Target: 3-hydroxyacyl-CoA dehydrogenase from Alphaproteobacteria, possibly a single domain of it.

Target sequence: MRRSSSPAVSAPGSTCSSHGTTSTRHSVPRSMEEGSEMDKLTIGVVGFGVIGQRWAACFAHAGHDVRVYDPAERRETVLNEVLPALAADLDGLKGPAPATGAIRLFPTMAETLEGVDFVQENGPEDLSLKRRLLAEIEDHIGDEVIVASSSSALLVSDIQAECRVPGRIVLGHPFNPAHLMPLVEIVGGRATDPQAIARARAVYEDVGKKPVTLNREVTGHIALRLMGAMWREAIALVRDGVASVEDIDRAFMYGPGPKWTLQGSFISNSLNADGIEDFLRKYGPTYQAIWDTLLEARLDADTIRAVSASTGAATHGRGPEELRAARDAGLVGILRTVAEHGAL

Starting binder, a minibinder of 89 residues: SSEEEIKKAREKLFYFLYYYSDKYEDLDYIFIKLNNMPEEFYEKLLEFDNEYFGGEDVEPSEENFEKYMEFFNEFLEEYFGEDAEFYKF

Here is the predicted structure of the unmutated complex.
Amino acid sequence: MRRSSSPAVSAPGSTCSSHGTTSTRHSVPRSMEEGSEMDKLTIGVVGFGVIGQRWAACFAHAGHDVRVYDPAERRETVLNEVLPALAADLDGLKGPAPATGAIRLFPTMAETLEGVDFVQENGPEDLSLKRRLLAEIEDHIGDEVIVASSSSALLVSDIQAECRVPGRIVLGHPFNPAHLMPLVEIVGGRATDPQAIARARAVYEDVGKKPVTLNREVTGHIALRLMGAMWREAIALVRDGVASVEDIDRAFMYGPGPKWTLQGSFISNSLNADGIEDFLRKYGPTYQAIWDTLLEARLDADTIRAVSASTGAATHGRGPEELRAARDAGLVGILRTVAEHGAL
Amino acid sequence: SSEEEIKKAREKLFYFLYYYSDKYEDLDYIFIKLNNMPEEFYEKLLEFDNEYFGGEDVEPSEENFEKYMEFFNEFLEEYFGEDAEFYKF
């Protein structure tokens, strides 16, 4: 937590402001400065599918040693092809790491988790499998080691229910593509110790993630709920013939999207008035009237056909590979701009 | 019990999907689909598992993964009819 304690971890800010090559300065305030004062961690990554691979790359790029367990036998492709590509993506986003940690694969859980400071769990999304996996993890770590699950579908309260030490169990839910997207949603279950949440947050900040903490479990957490709310209305507008997918997406891309990307919706809206209370008083009745008219959407066959046809037209003949490449290239630039100019 | 047998059959399916995660860009959709399947799906899954695998643990293979996908799609056709296309892998 604080810099002087073991297994304490300070999360770096995200800026490079110390030490000659990429980071500068060494001591207090908030910056990545940082470098020589951070304790190196040993991170257990349990489950080495798509998500675990990206977590391992992130932890290693931040200078932590990573110990990996997965029963799958396809290590050579991952080590020789996938991990180097992920490292290159991270170099593009954050600049080259001053010192990369090692990523090592082990044949047993016992060897993997020996001496680890933190565990990121990425196993199958079935509750009974997850409970058994956590029990196996717990057999090989001390009581103070945090176990963060990448689960998107399961509640921490359910996952932790059969754990020996439920207080150390948290959710650490990344967003795809998990090595590039900075968001990590952190939530505890009913039995989670608040200090486990605080420590997980510190680890993720150190890795260069932008963690957000939920005070209680809700379906879809924060980001997916916001995405779902917006998309339900967007789908309904297409269904009802109000606008095309292209025009709806452009309305967001060239309207509120860039502003909210930099500042979030609350800060951005507060600037449209004399602060947020003034905004709510002046424009709240208008928003309330709009909310009363928002549409329901169900993905019946006719709606899916309409959305699919309109989405297809919006691609203008570009295939998925071209669109993904453009998105990934643009995403790096956007995230760098947010790091430099963003309010949060 | 049959609850325990269904639980084991479900675990095997989820492990196979995890094992072949490179075939799917967004595992969240797969797990959301499975978490929203009716109870009848998992009862049929147990029947399939007993017939095809003999109720035994088997190592992941592309052939066995394809059999799971065939089973899944056949259930969707039978259960959802015209709407099955919206749930298929």

Every structure and every binding outcome described here was computed, and none was measured.

### Trial 1: D22G + E25L

With D22G + E25L introduced into the starting design, the predicted verdict for binding was impairment. In that design, Asp22 on the binder's helix 1 lightly touched the target's Val50, and Glu25, in the loop that follows, lightly touched the target's Asn176. The model gave no reliable placement for Gly22 or Leu25, so their new contacts cannot be read. Both substitutions removed an acidic side chain, which may have mattered, but the pair cannot be separated. The starting design remained the incumbent.

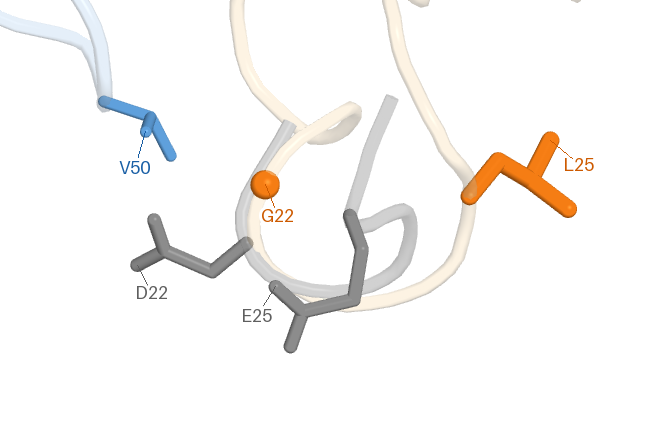
D22G + E25L, with the variant laid onto the earlier design's pose: old side chains in gray, new ones in orange, and the target's Val50 in blue. Here and below, any dashes link polar atoms that lie close in one sampled model; only those that persist from model to model count as bonds in the text.

### Trial 2: F31Y

F31Y seemed to enhance predicted affinity. Phe31, on the binder's helix 2, had lain against the target's Glu125, a charged loop residue, and Tyr31 kept that contact. Elsewhere, the binder's Asp26 gained a hydrogen bond to the target's Asn176, while its Lys7 came near the target's Arg132, a pairing of like charges. A plausible reason for the gain is that tyrosine, an aromatic ring with a polar hydroxyl, suits a charged neighbor better than phenylalanine does. F31Y was carried forward into the new incumbent.

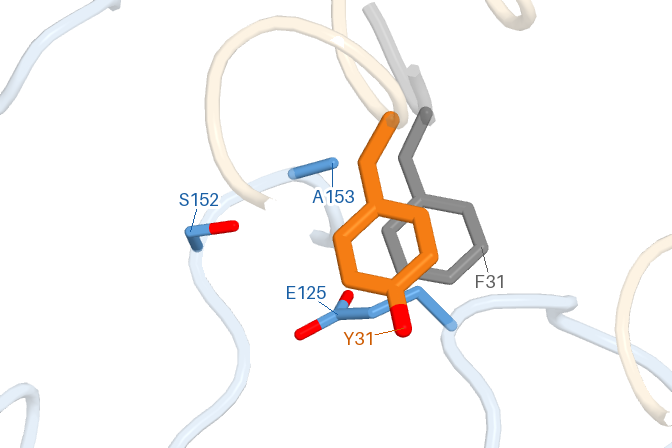
F31Y, shown with the target's Glu125, Ser152 and Ala153.

### Trial 3: K7Q + K33Q

Under K7Q + K33Q, the predicted affinity of the binder moved upward. Lys7, on helix 1, had rested on the target's Ser128 with its positive charge near Arg132. Gln7 kept the Ser128 contact and formed a hydrogen bond to the target's Asp126. Residue 33, on helix 2, had no steady target contact as either lysine or glutamine. The binder's Glu11 lost its hydrogen bond to Ser128. Relief of the repulsion near Arg132 may have helped, though the trial cannot apportion credit between the two substitutions. Both were carried forward.

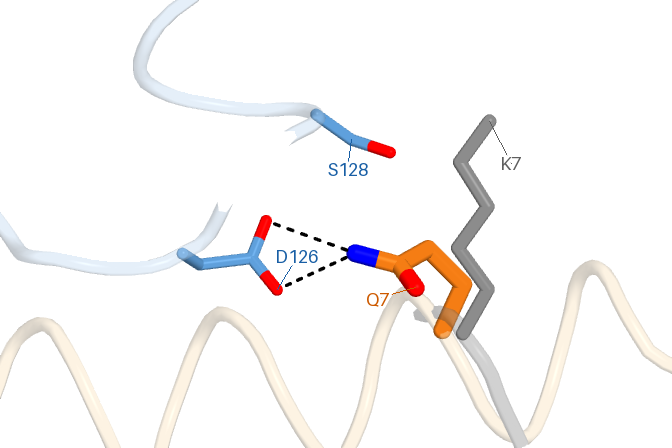
K7Q, shown with the target's Asp126 and Ser128.

### Trial 4: D22E

The modeled complex suggested that D22E, versus the incumbent, did not change binding to the target. Glu22 touched the target's Val50 as lightly as Asp22 had. The binder's Asp28 now sat near the target's Glu125, an unfavorable pairing of like charges, with no visible cost in the prediction. The simplest reading is that both side chains are acidic, so the extra length made little difference. The incumbent kept Asp22.

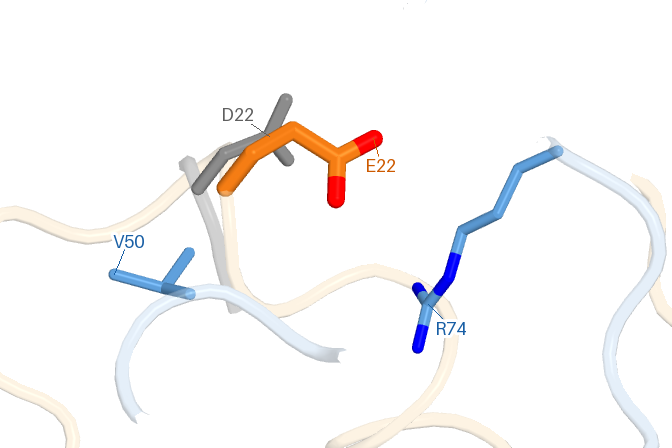
D22E, shown with the target's Val50 and Arg74.

### Trial 5: E25R

With E25R introduced, the predicted verdict for binding was no change. In the incumbent, Glu25 formed salt bridges with the target's Arg324 and Arg327. Arg25 instead lay against Arg324, placing two positive charges together. The binder's Tyr18 also lost its contacts with the target's Gly49, while Tyr31 gained one with Pro124. Such a charge reversal would ordinarily be expected to hurt, and the contacts do not explain why it did not. The incumbent kept Glu25.

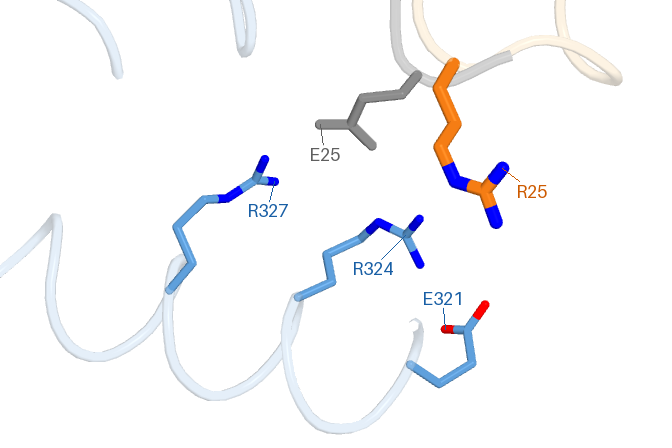
E25R, shown with the target's Glu321, Arg324 and Arg327.

### Trial 6: F14K + Y29F

F14K + Y29F seemed to diminish predicted affinity. Phe14, on helix 1, had packed against the target's Glu125 and Asp126. Lys14 formed a salt bridge with Asp126 and a hydrogen bond to the backbone of Glu125. On helix 2, Tyr29 had only grazed the target's Leu224 and Met227, whereas Phe29 settled against Leu224. Among the losses were the Gln7 hydrogen bond to Asp126 and the Asp26 hydrogen bond to Asn176. Those losses may have outweighed the new salt bridge, but neither substitution can be singled out. The incumbent stood.

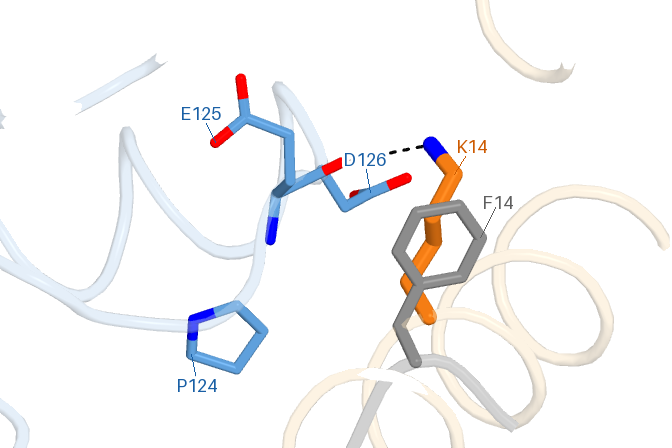
F14K, shown with the target's Pro124, Glu125 and Asp126.

### Trial 7: E25D

Under E25D, the predicted affinity of the binder did not move. Asp25 kept the salt bridge with the target's Arg324 but lost the one with Arg327, as might be expected of a shorter acidic side chain. The binder's Tyr18 no longer packed on the target's Gly49, and a hydrogen bond from the backbone of Tyr19 to Arg74 disappeared. Since reversing the charge here had also left the prediction unchanged, these salt bridges appear to contribute little to it. Glu25 stayed in the incumbent.

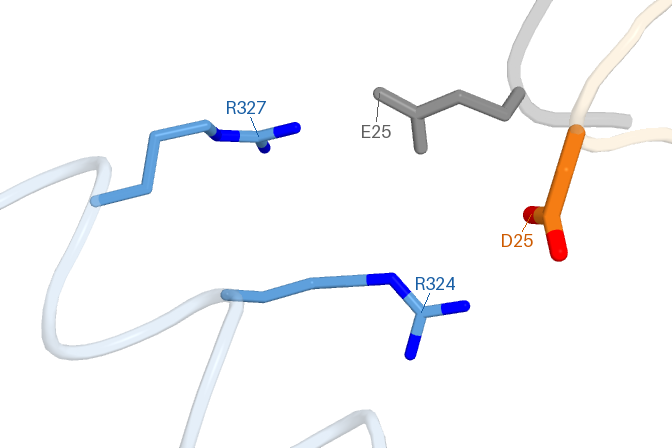
E25D, shown with the target's Arg324 and Arg327.

### Trial 8: Y18G

The modeled complex suggested that Y18G, versus the incumbent, greatly loosened binding to the target. Tyr18, on helix 1, had packed against the target's Gly47, Gly49, Asp70, Gly123 and Pro124. Its side chain also formed hydrogen bonds to Asp70 and to the backbone of Phe48 and Gly49. No dependable placement emerged for Gly18. Glycine has no side chain with which to replace either the ring or the hydroxyl, which probably accounts for the size of the drop. The incumbent kept Tyr18.

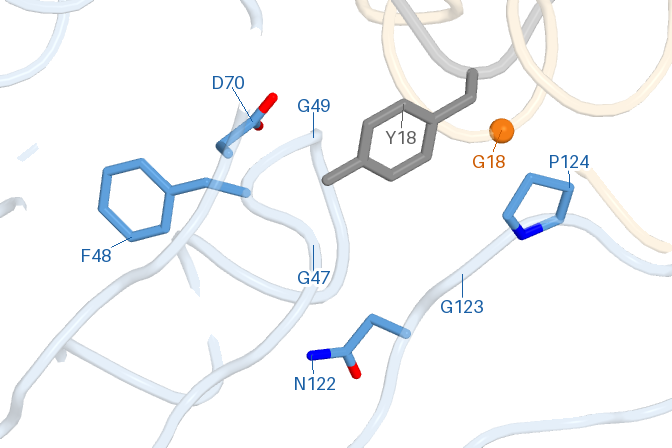
Y18G, shown with the target's Gly47, Phe48, Gly49, Asp70, Asn122, Gly123 and Pro124.

### Trial 9: Y31F

With Y31F introduced, the predicted verdict for binding was impairment. This put back the phenylalanine of the starting design, now alongside Gln7 and Gln33. Phe31 lay against the target's Pro124 rather than Glu125, and the whole pose shifted. Tyr18 lost its contacts with Gly49, and Glu25 lost its salt bridge with Arg324. The result agrees with the earlier exchange in the opposite direction, and the missing polar hydroxyl is again the likeliest reason. The incumbent kept Tyr31.

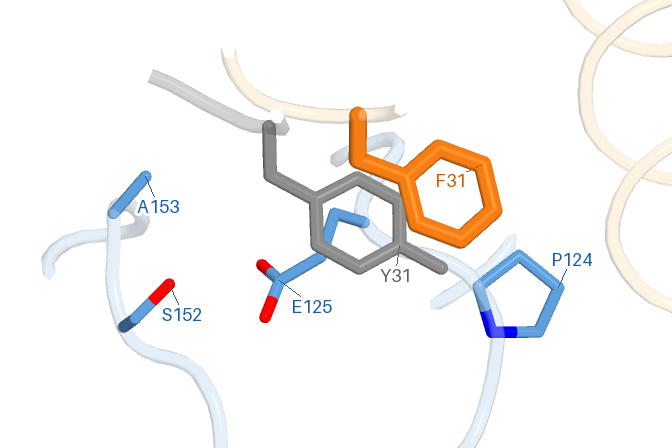
Y31F, shown with the target's Pro124, Glu125, Ser152 and Ala153.

### Trial 10: I32T + F86R

I32T + F86R seemed to diminish predicted affinity severely. Ile32, on helix 2, had packed on the target's Ala153, and Thr32 made no steady contact. On helix 5, Arg86 still lay against the target's Ile304, as Phe86 had. Tyr18 lost its packing on Gly49, Asp26 its hydrogen bond to Asn176, and Asp28 its packing on Ser152. Both substitutions made greasy side chains more polar beside nonpolar target residues, a likely handicap, though the share of each is unknown. Neither was kept.

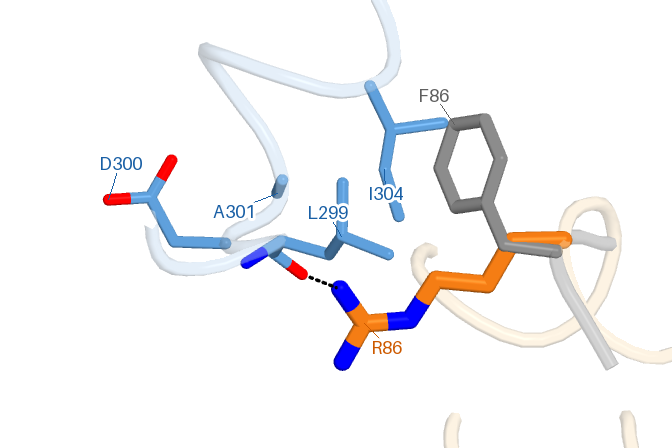
F86R, shown with the target's Leu299, Asp300, Ala301 and Ile304.

### Trial 11: Y19E

Under Y19E, the predicted affinity of the binder did not move. Tyr19, on helix 1, had packed on the target's Ala72 and Arg74, with its backbone also hydrogen-bonded to Arg74. Glu19 showed none of these contacts and sat near Asp70, where like charges should repel. The contacts alone would have suggested a loss, so they do not explain the result. Perhaps Tyr19's packing counted for little in the prediction. The incumbent was unchanged.

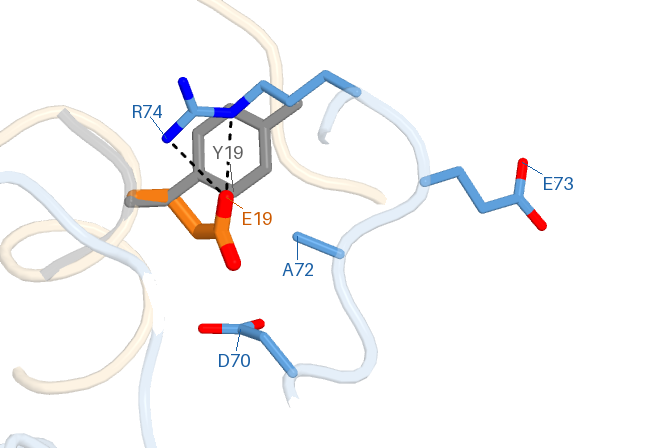
Y19E, shown with the target's Asp70, Ala72, Glu73 and Arg74.

### Trial 12: Y18L + S21Y

The modeled complex suggested that Y18L + S21Y, versus the incumbent, loosened binding to the target. Leu18 still packed on the target's Gly49 and Pro124, but the contacts with Gly47, Asp70 and Gly123 were gone, as were all of Tyr18's hydrogen bonds. Tyr21, also on helix 1, only brushed Val50. The binder's Phe14 and Tyr15 gained contacts with Pro124, and Tyr15 also reached Leu129, while Ile32 lost Ala153. Leucine cannot replace tyrosine's hydrogen bonds, a probable factor, but S21Y may have contributed. The incumbent stood.

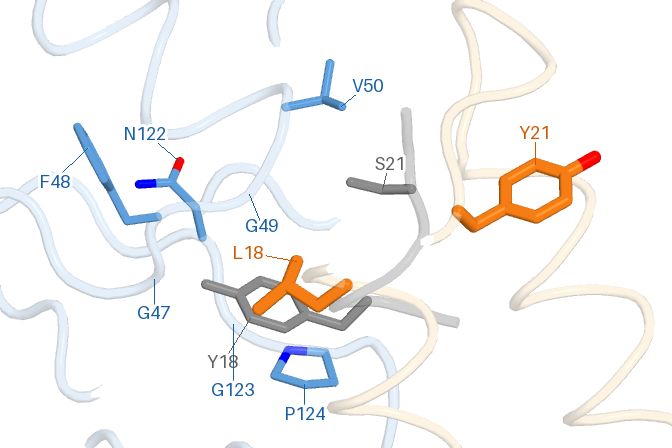
Y18L + S21Y, shown with the target's Gly47, Phe48, Gly49, Val50, Asn122, Gly123 and Pro124.

### Trial 13: R10L

With R10L introduced, the predicted verdict for binding was severe impairment. Arg10, on helix 1, had formed a salt bridge with the target's Asp126. The model could not place Leu10 with confidence, so no replacement contact can be described. Leucine carries no charge to pair with the aspartate, and that loss is the most likely reason for the large drop. The incumbent kept Arg10.

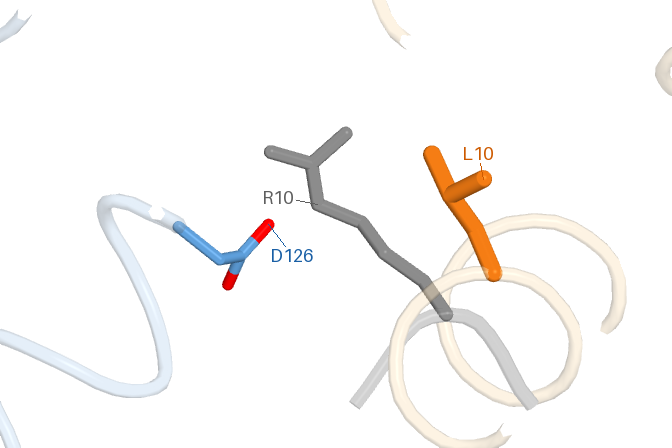
R10L, shown with the target's Asp126.

### Trial 14: D22A

D22A seemed to diminish predicted affinity. Ala22 made only light contact with the target's Val50 and Gln53, much as Asp22 had with Val50. Elsewhere, the binder's Asp83 gained a salt bridge with the target's Arg305, but Tyr18 lost its contacts with Gly49 and Ile32 its packing on Ala153. Glutamate had been tolerated at position 22, so the negative charge may be what matters, although no contact shows a partner for it. Asp22 was retained.

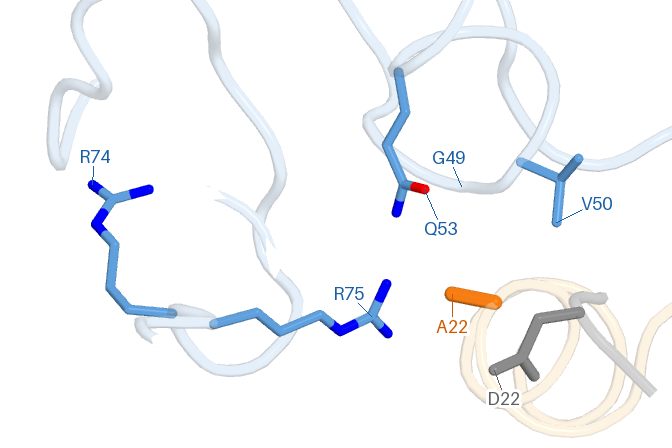
D22A, shown with the target's Gly49, Val50, Gln53, Arg74 and Arg75.

### Trial 15: L17V

Under L17V, the predicted affinity of the binder moved sharply upward. Residue 17, on helix 1, had no steady target contact as leucine and gained none as valine. Elsewhere, Tyr31 added packing on the target's Pro124 to its contact with Glu125, while Asp28 came near Glu125 with like charge. These modest changes do not explain so large a gain. Any benefit would have to be indirect, perhaps through the binder's own packing. L17V was carried forward into the new incumbent.

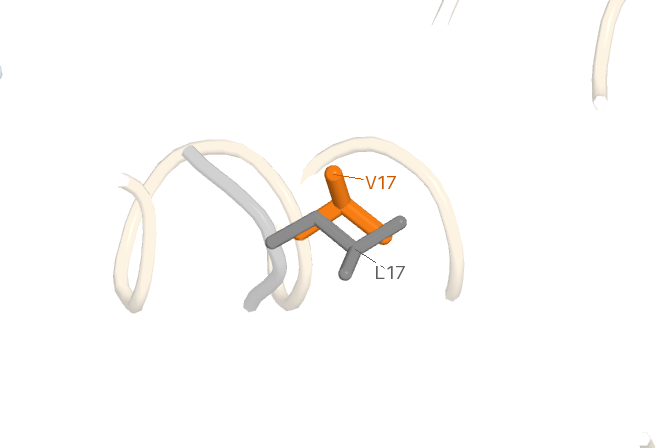
L17V, with no target residue close enough to be drawn.

### Trial 16: L27I

The modeled complex suggested that L27I, versus the incumbent, did not change binding to the target. Leu27, on helix 2, had lightly touched the target's Val50 and Ile51, and Ile27 packed more firmly on Ile51. Asp26 also gained packing on Asn176. Leucine and isoleucine are equally greasy and alike in size, which fits the neutral result. The incumbent kept Leu27.

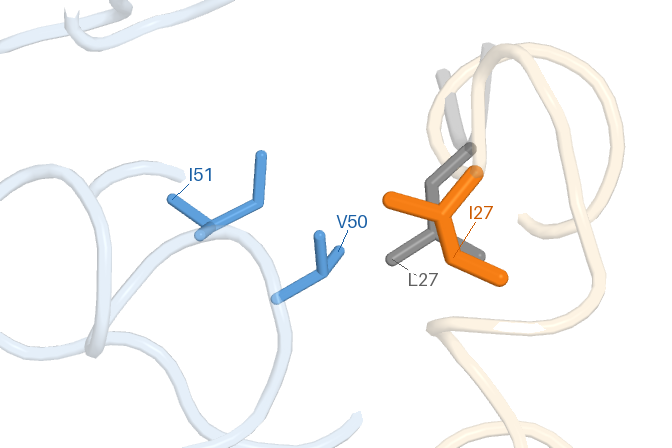
L27I, shown with the target's Val50 and Ile51.

### Trial 17: D22M

With D22M introduced, the predicted verdict for binding was impairment. Met22 packed on the target's Val50, a fuller contact than Asp22 had made, and Tyr15 gained packing on Pro124. Against that, the binder's Ser21 lost its packing on Val50 and its hydrogen bond to that residue's backbone, and Asn35 lost its packing on Ala153. As with alanine, the missing negative charge may have mattered more than the added contact. The incumbent kept Asp22.

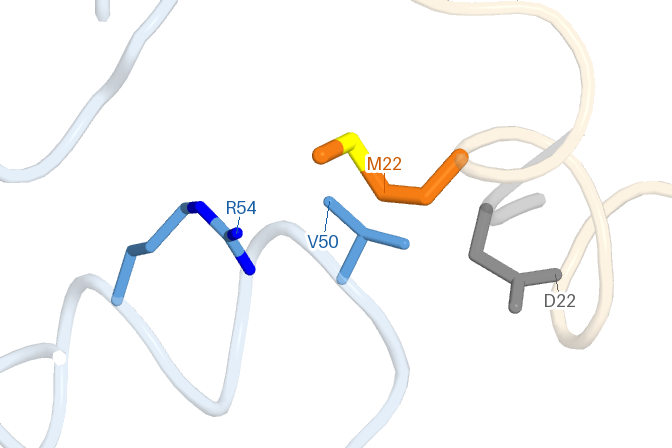
D22M, shown with the target's Val50 and Arg54.

### The final design

The overall best was the incumbent from L17V, which combined F31Y, K7Q + K33Q and L17V. It was predicted to bind far better than the starting design.

Final binder sequence: SSEEEIQKAREKLFYFVYYYSDKYEDLDYIYIQLNNMPEEFYEKLLEFDNEYFGGEDVEPSEENFEKYMEFFNEFLEEYFGEDAEFYKF

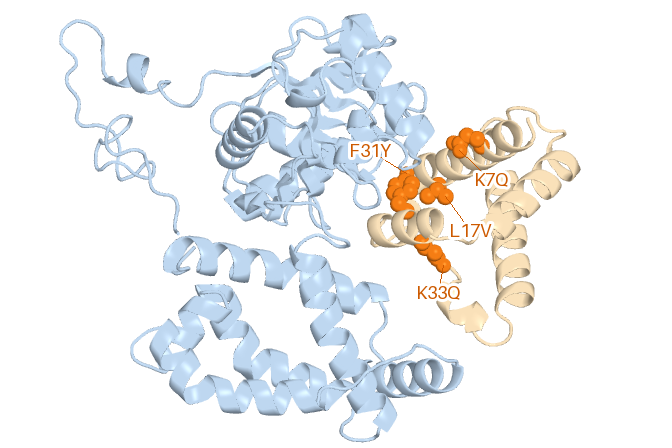
The whole final complex, with the target in pale blue, the binder in pale orange, and the side chains that differ from the start as orange spheres.

### What this target wants from a binder

The predictions favor a helix 1 that presents tyrosine at position 18 to the target's glycine-rich loop and Asp70. Glycine there was predicted to be far worse, and leucine also fell short, though it came with S21Y. They favor a positive charge at position 10 to pair with Asp126, and tyrosine over phenylalanine at position 31, beside Glu125 and Pro124.

Position 22 appears to want an acidic side chain: glutamate matched aspartate, while alanine and methionine did not, even though methionine made more contact. At position 7, glutamine looks preferable to lysine near Arg132, but that rests on a paired trial with K33Q. Valine at position 17 was strongly favored for reasons the contacts do not reveal.

Some positions seem forgiving. Position 25 accepted either charge, position 19 accepted glutamate, and position 27 accepted either leucine or isoleucine. New contacts at such places may add little.

The predictions advise against making positions 32 and 86 more polar together, and against combining F14K with Y29F, although the harmful member of each pair is unresolved. More broadly, a new salt bridge or a fuller contact did not guarantee a better prediction, so the contacts already made by Tyr18, Arg10 and Tyr31 deserve protection first.